A binder for this site had to cover a largely hydrophobic stretch of helices and loops while also satisfying the polar groups set into it, including a glutamate, serine hydroxyls and exposed backbone. The target was a tetratricopeptide repeat protein from Lysinibacillus, and the binder was a nanobody. All structures and binding outcomes described here were computed predictions, not experimental measurements.

Target sequence: MKNKAIDTMISGLKEPLTDLEKSSAFIYIGQLYVDLKEYNKASEYFHKGLKIVEHQEFYFSPNFSKIIKIFIKNEELEKATYWLENFKRRIPFDKKFSKTR

Starting nanobody: QVQLVESGGGVVQAGGSLRLSCAASGSTSGILRMAWYRQAPGNVRRLVAAITIGVPSINYEDSVRGRFTISRDNAENTVSLQMNSLKPEDTAIYYCNVKSLRREPLPVDGSWGQGTQVTVSS

Modelled complex:
Amino acid sequence: MKNKAIDTMISGLKEPLTDLEKSSAFIYIGQLYVDLKEYNKASEYFHKGLKIVEHQEFYFSPNFSKIIKIFIKNEELEKATYWLENFKRRIPFDKKFSKTR
Amino acid sequence: QVQLVESGGGVVQAGGSLRLSCAASGSTSGILRMAWYRQAPGNVRRLVAAITIGVPSINYEDSVRGRFTISRDNAENTVSLQMNSLKPEDTAIYYCNVKSLRREPLPVDGSWGQGTQVTVSS
């Protein structure tokens, strides 16, 4: 049931979406893979989602700290460091980014 | 299928404030974006404000920037529009819109509320 729903959602990514909408979709799919304990796939979708908008302005989400934890759990310390540094550079825009690990 | 219930419209004098609310229910998993649009008489429906969900970003139409604030209650899938310093030009039917990923073999779906009237008198 959940795997078929994920496949349908992935096929929906072929529709015209803005970068922020597509990034948000990847983050949601990554969360579904976390629920399935498929951490390699979760990490893939989180990283790809954030890369889409890495140079765009966006606000802090508590989910970003959870994503960092998944990179660490998956032993992807270079990804964790990369995104922590990206988030740190956003503090002047949204001071809540100071709360990421 | 997402069901949208709008509230908060009404009649107010110029300079006044209103707060619109939109509650999403039903199949609310996979929501990517929640937005407010408005349609004045004789005009097309135009974006007022939008918020993306997974990676949070907010966009405003230039004419409302600084006066309107969109916000979201993550726990209840509710989006609000705080409208301050209202002008007669803000008179319109305001519509809530949701864009979400679907679990069925259909493309990304957009759903609309029925609209709520906002009338600003001078």

Residues were numbered sequentially along each chain, not by an antibody scheme. Of the nanobody's binding loops, CDR1 lay against target Glu21, Ser24 and Ala25, CDR2 reached from target Leu20 to the loop around Tyr59, and CDR3 covered the surface from target Met9 to Glu21. Each candidate was made from the template, meaning the best design so far.

The first candidate carried Lys99→Arg in CDR3, where the lysine lay against target Glu21 and formed a salt bridge with it. The calculation was indifferent, and the template stayed. Arginine kept the salt bridge, which suggested that either positive side chain could serve.

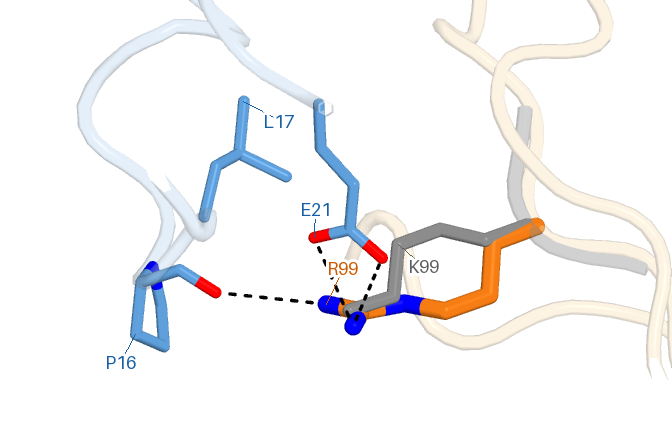
Lys99→Arg is shown near target Pro16, Leu17 and Glu21, with the old side chain gray, the new one orange and target residues blue. Dashes in these pictures mark polar contacts in a single prediction; some don't hold up in repeat predictions, and the text doesn't count them.

In CDR2, Ser57→Gly removed a side chain that rested on target Leu20. The calculation favored this candidate, and it became the template. Glycine hardly reached that leucine, but binder Thr52 gained contact with target Glu21, binder Val55 met target Phe64, and the backbone of binder Gly30 hydrogen-bonded to target Tyr28. The benefit was probably indirect, with glycine letting the loop settle differently.

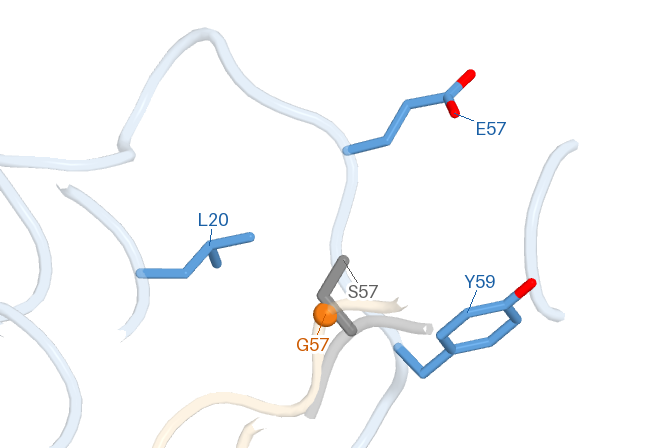
Ser57→Gly is shown with target Leu20, Glu57 and Tyr59.

Gly30→Pro and Leu101→Arg came together. The CDR1 glycine supplied the backbone bond to target Tyr28, while the CDR3 leucine sat among target Met9, Gly12, Ala25 and Ile29. The pair was strongly disfavored. The nanobody shifted, with proline against target Thr8 and Met9 and arginine only grazing target Glu15. A charge probably suited the leucine's nonpolar patch poorly, although proline's rigid backbone could also have been responsible.

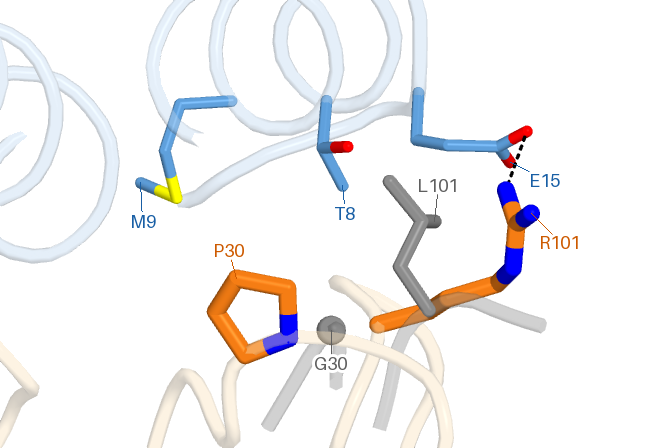
Leu101→Arg and Gly30→Pro are shown near target Thr8, Met9 and Glu15, with the old binder laid onto the new pose.

Another candidate combined Arg33→His with Gly54→Asp. The CDR1 arginine formed a salt bridge with target Glu21, and the CDR2 glycine's backbone hydrogen-bonded to target Ser24. The result was level with the template, so neither was kept. Histidine made a hydrogen bond in place of the salt bridge, while aspartate lay against target Ser24, Ile27 and Tyr28 and bonded to target Gln31. A loss at one position may have canceled a gain at the other.

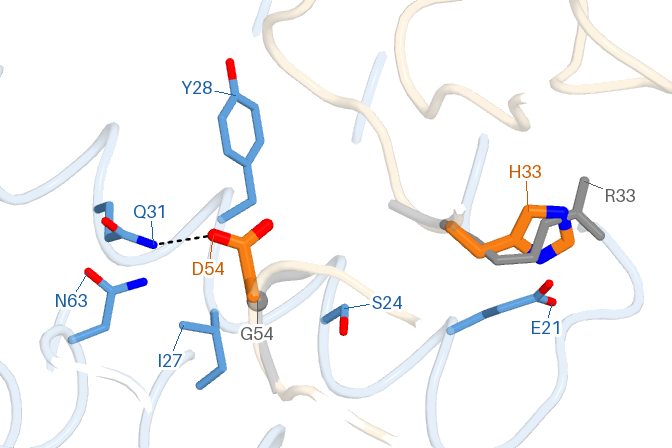
Gly54→Asp and Arg33→His are shown with target Glu21, Ser24, Ile27, Tyr28 and Gln31.

Gly57→Leu put a bulky side chain where glycine had scarcely met target Leu20. It was disfavored by the calculation. Leucine did reach target Leu20, Val53 and Phe58, but binder Thr52 lost target Glu21, binder Val55 lost target Ser23, and binder Gly30 lost its hydrogen bond. Extra local packing apparently came at the expense of the fit elsewhere.

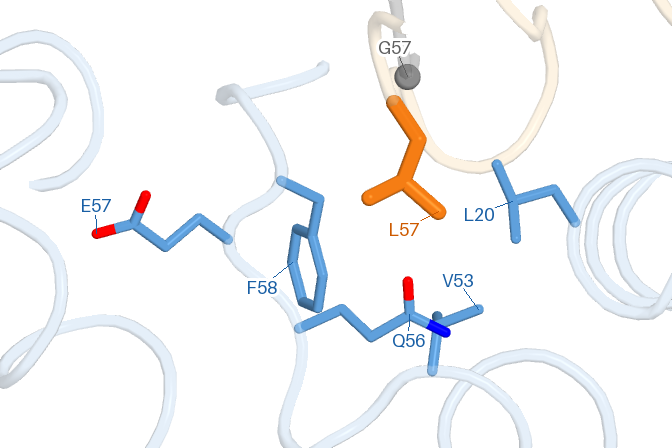
Gly57→Leu is shown with target Leu20, Val53 and Phe58.

Gly30→Arg was paired with Arg102→Gly, changing the glycine bonded to target Tyr28 and a CDR3 arginine that only brushed target Thr8 and Met9. The calculation disfavored the combination. The new arginine leaned on target Met9, and the new glycine made only glancing contacts. Nearby, binder Leu101 left target Ile29 and binder Arg103 lost its backbone bond to target Thr8. CDR3 may have loosened, though neither substitution was tested alone.

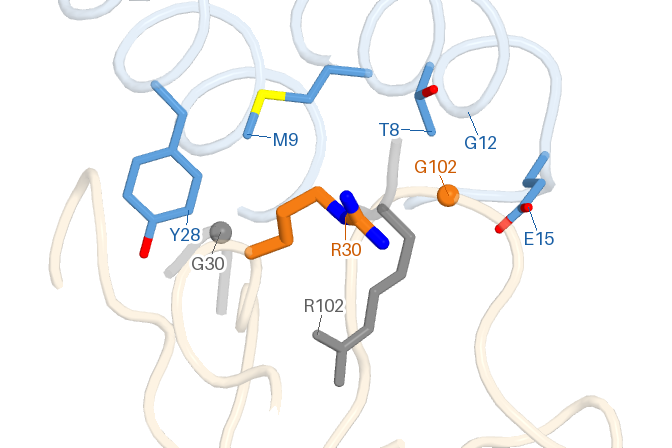
Gly30→Arg and Arg102→Gly are shown with target Thr8, Met9, Gly12, Glu15 and Tyr28.

Leu101→Val shortened the side chain lying among target Met9, Gly12, Ala25 and Ile29. This made no appreciable difference, and leucine was retained. Valine no longer reached the isoleucine but kept the rest of the patch, so a smaller hydrophobic group seemed sufficient.

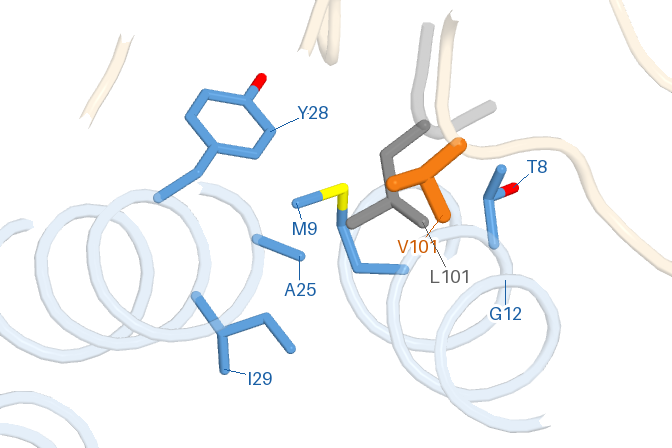
Leu101→Val is shown with target Met9, Gly12, Ala25 and Ile29.

Val55→Tyr changed a CDR2 residue that nestled against target Ser23, Phe58 and Phe64 while its backbone bonded to target Ser24. The calculation disfavored it heavily. Tyrosine kept that bond but lay on target Ser61, Asn63 and Phe64, and the nanobody moved, breaking the backbone pairing of binder Pro56 with target Tyr59. The ring was probably too large for the space valine had filled.

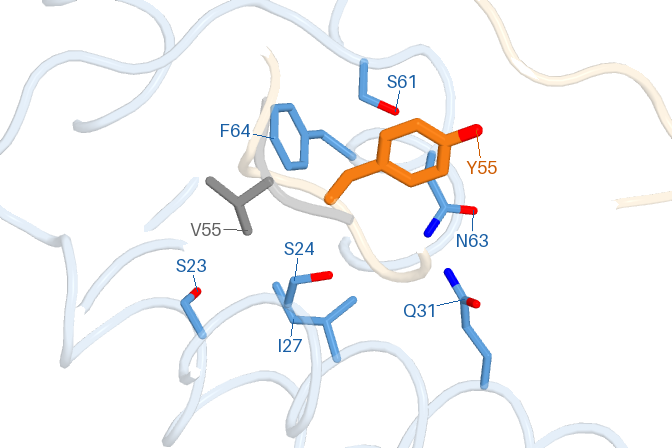
Val55→Tyr is shown with target Ser23, Ser24, Ser61, Asn63 and Phe64.

With Lys99→Gly, the CDR3 side chain salt-bridged to target Glu21 was removed. This candidate was strongly disfavored. Glycine found no lasting contact, and binder Leu101 and Arg103 lost some of theirs. Since arginine had been tolerated here, the missing positive charge was a likely cause, perhaps compounded by a more flexible backbone.

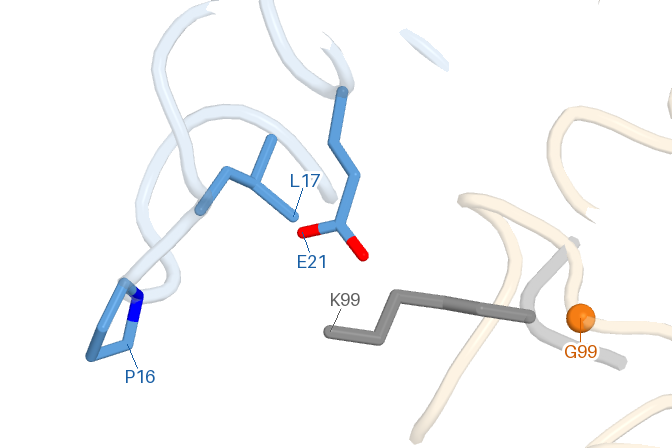
Lys99→Gly is shown with target Pro16, Leu17 and Glu21.

Ile58→Val trimmed a CDR2 side chain resting on target Tyr59. The calculation had no real preference, and the template was unchanged. Valine rested on the same tyrosine, implying that isoleucine's extra carbon contributed little.

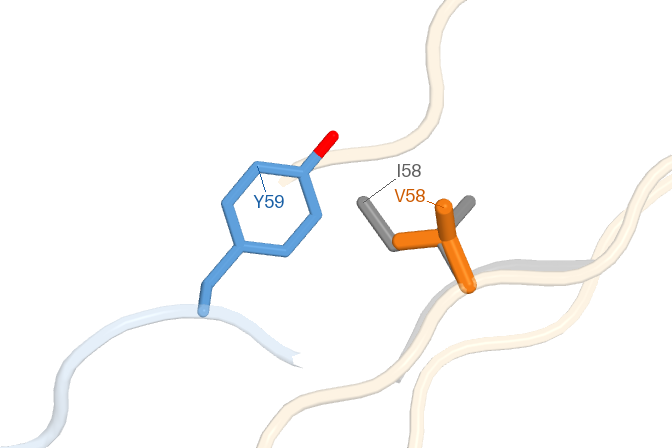
Ile58→Val is shown with target Tyr59.

Val55→Ser and Pro56→Met altered adjacent CDR2 residues. The valine contacted target Ser23, Phe58 and Phe64, while the proline lay on target Tyr59 and Ser61 and shared a backbone hydrogen bond with that tyrosine. Together they were disfavored by a wide margin. In a shifted pose, serine made only faint contacts, methionine took over the valine's former partners, and the bond to the tyrosine was gone. The loop seemed to have rearranged to cover the hydrophobic patch, but the cost could not be assigned to either substitution.

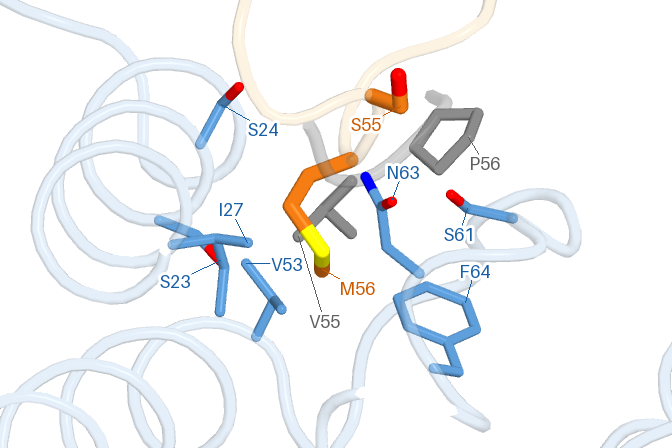
Pro56→Met and Val55→Ser are shown with target Ser23, Ser24, Ile27, Ser61, Asn63 and Phe64.

Pro56→Val changed only the proline paired with target Tyr59. The calculation strongly disfavored it. Valine turned toward target Ile27, Phe58 and Phe64, the backbone pairing disappeared, and the nanobody moved. Nonpolar character alone was evidently not enough; proline's ring probably held the backbone in a shape that matched the target loop.

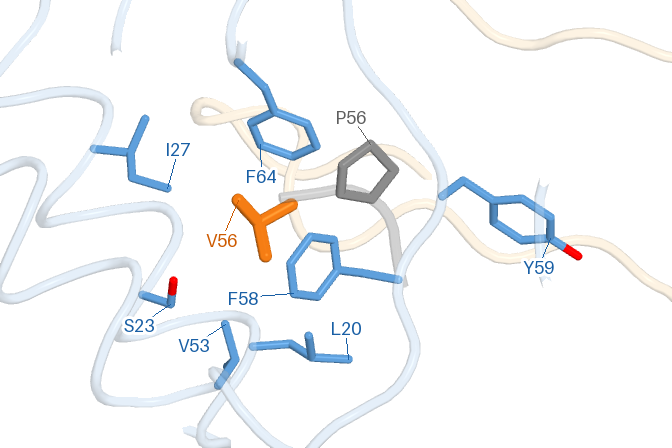
Pro56→Val is shown with target Ile27, Phe58, Tyr59 and Phe64.

Thr52→Lys placed a positive side chain in CDR2 where threonine touched target Leu20 and Glu21. It was sharply disfavored. No reliable bound arrangement emerged, so there were no new contacts to interpret. One possibility was that lysine was too long for the position, despite the nearby negative charge.

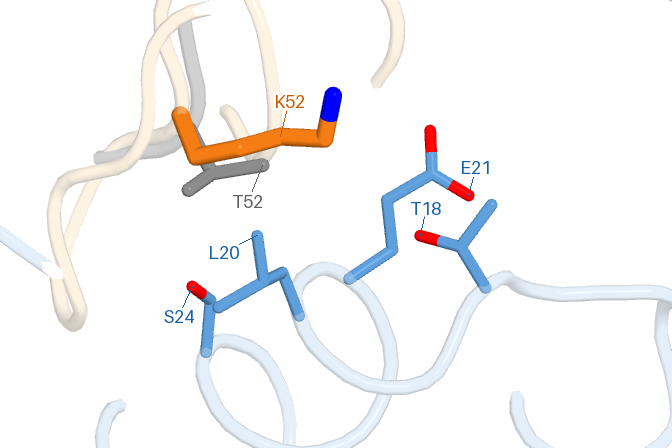
Thr52→Lys is shown with target Thr18, Leu20, Glu21 and Ser24.

Pro107→Lys replaced a CDR3 proline lying against target Gly12. This substitution was favored by the calculation and joined Gly57 in the template. Lysine itself only skimmed target Met9 and Ser11. Around it, binder Leu101 gained target Tyr28, binder Arg103 gained target Leu32, and binder Leu106 gained target Met9, although the backbone bonds from binder Gly30 and Arg103 were lost. Releasing the proline's constraint may have let CDR3 bring its other side chains onto hydrophobic surface.

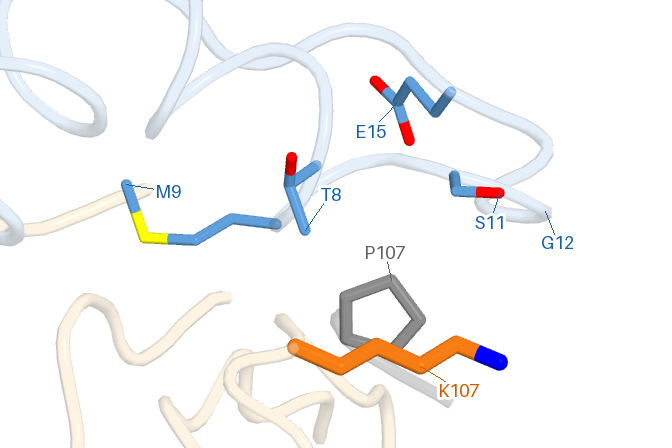
Pro107→Lys is shown with target Met9, Ser11 and Gly12.

Gly110→Ser added a small side chain at a CDR3 position with no persistent target contact. It was neither favored nor disfavored, and was not carried forward. Serine came only just within reach of target Leu13, apparently too peripheral to matter.

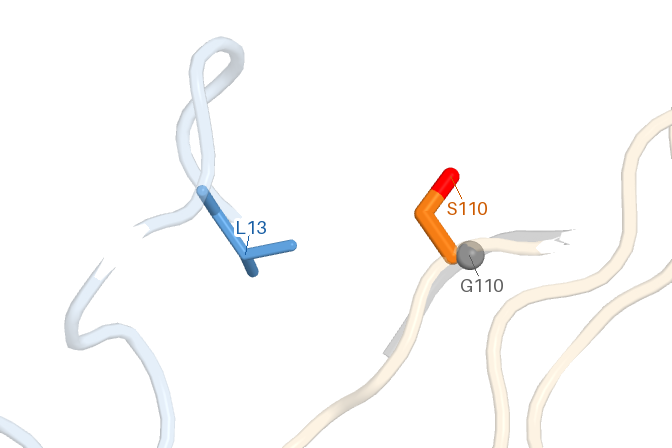
Gly110→Ser is shown with target Leu13.

Gly54→Gln arrived with Pro105→Thr. The glycine bonded through its backbone to target Ser24, whereas the CDR3 proline had no regular partner on the target. The calculation favored the pair, and both entered the template. Glutamine preserved the bond and laid its side chain across target Ser24, Ile27 and Tyr28, while threonine made no sustained contact. The added packing was a plausible explanation, but an effect of threonine on loop shape could not be excluded. Aspartate had covered the same surface without net benefit when accompanied by Arg33→His.

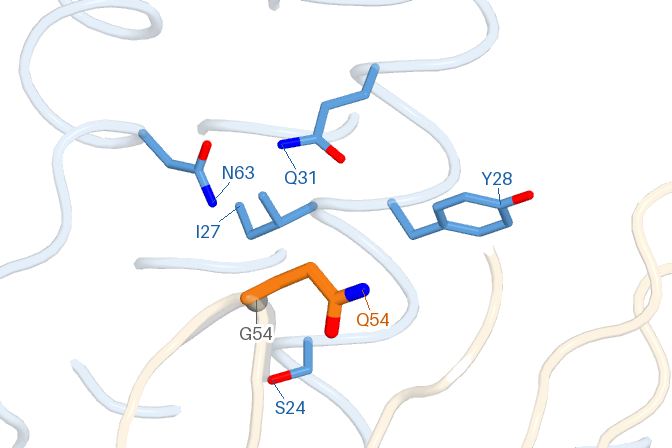
Gly54→Gln is shown with target Ser24, Ile27, Tyr28, Gln31 and Asn63.

Pro56→Asn exchanged the proline that now touched target Tyr59, Ser61 and Phe64 and still paired with the tyrosine's backbone. The candidate was disfavored, so proline stayed. Asparagine kept the pairing and added a hydrogen bond to the backbone of target Phe60, but it gave up the packing on target Ser61 and Phe64, and binder Val55 lost its bond to target Ser24. New polar contacts apparently did not make up for proline's shape, though the surviving pairing may explain why the penalty was milder than with valine.

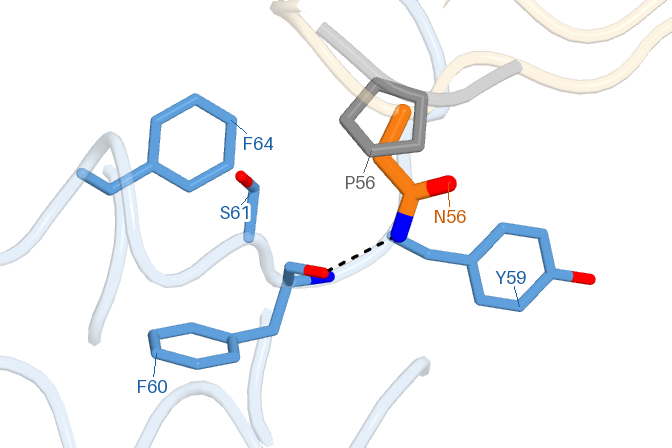
Pro56→Asn is shown with target Tyr59, Phe60, Ser61 and Phe64.

The best design overall therefore carried Gly54→Gln, Ser57→Gly, Pro105→Thr and Pro107→Lys. The calculation strongly favored it over the starting nanobody and predicted its interface with confidence.

Final nanobody: QVQLVESGGGVVQAGGSLRLSCAASGSTSGILRMAWYRQAPGNVRRLVAAITIQVPGINYEDSVRGRFTISRDNAENTVSLQMNSLKPEDTAIYYCNVKSLRRETLKVDGSWGQGTQVTVSS

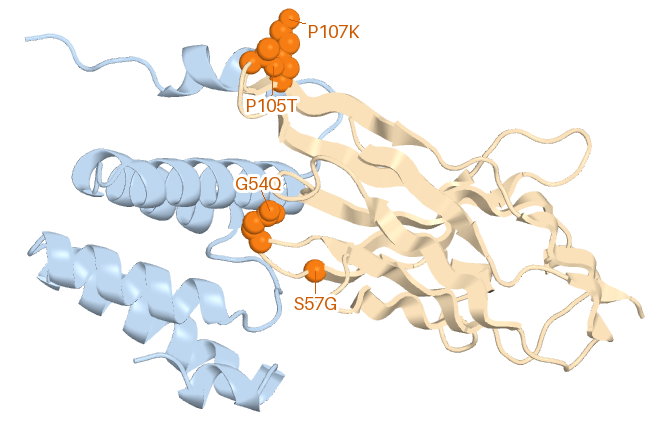
The whole final complex is shown with the target pale blue, the binder pale orange and the side chains that differ from the start as orange spheres.

Taken together, the predictions favored a binder with a closely fitted CDR2: compact Thr52 beside target Leu20 and Glu21, small hydrophobic Val55 against target Phe58 and Phe64, and Pro56 pairing its backbone with target Tyr59. Glycine was preferred at binder position 57, and glutamine at 54 was favored in company with Thr105. Target Glu21 called for a positive partner at binder position 99, either lysine or arginine, with binder Arg33 alongside. Leucine or valine served at binder position 101, as did isoleucine or valine at 58, and lysine was preferred to proline at 107, probably for its effect on the loop. The predictions argued against bulky replacements at binder positions 52, 55 and 57, against replacing Pro56, and against stripping away the charged side chain at 99. Less certainly, because the substitutions came in pairs, they also argued against replacing binder Gly30 or putting a charge at 101.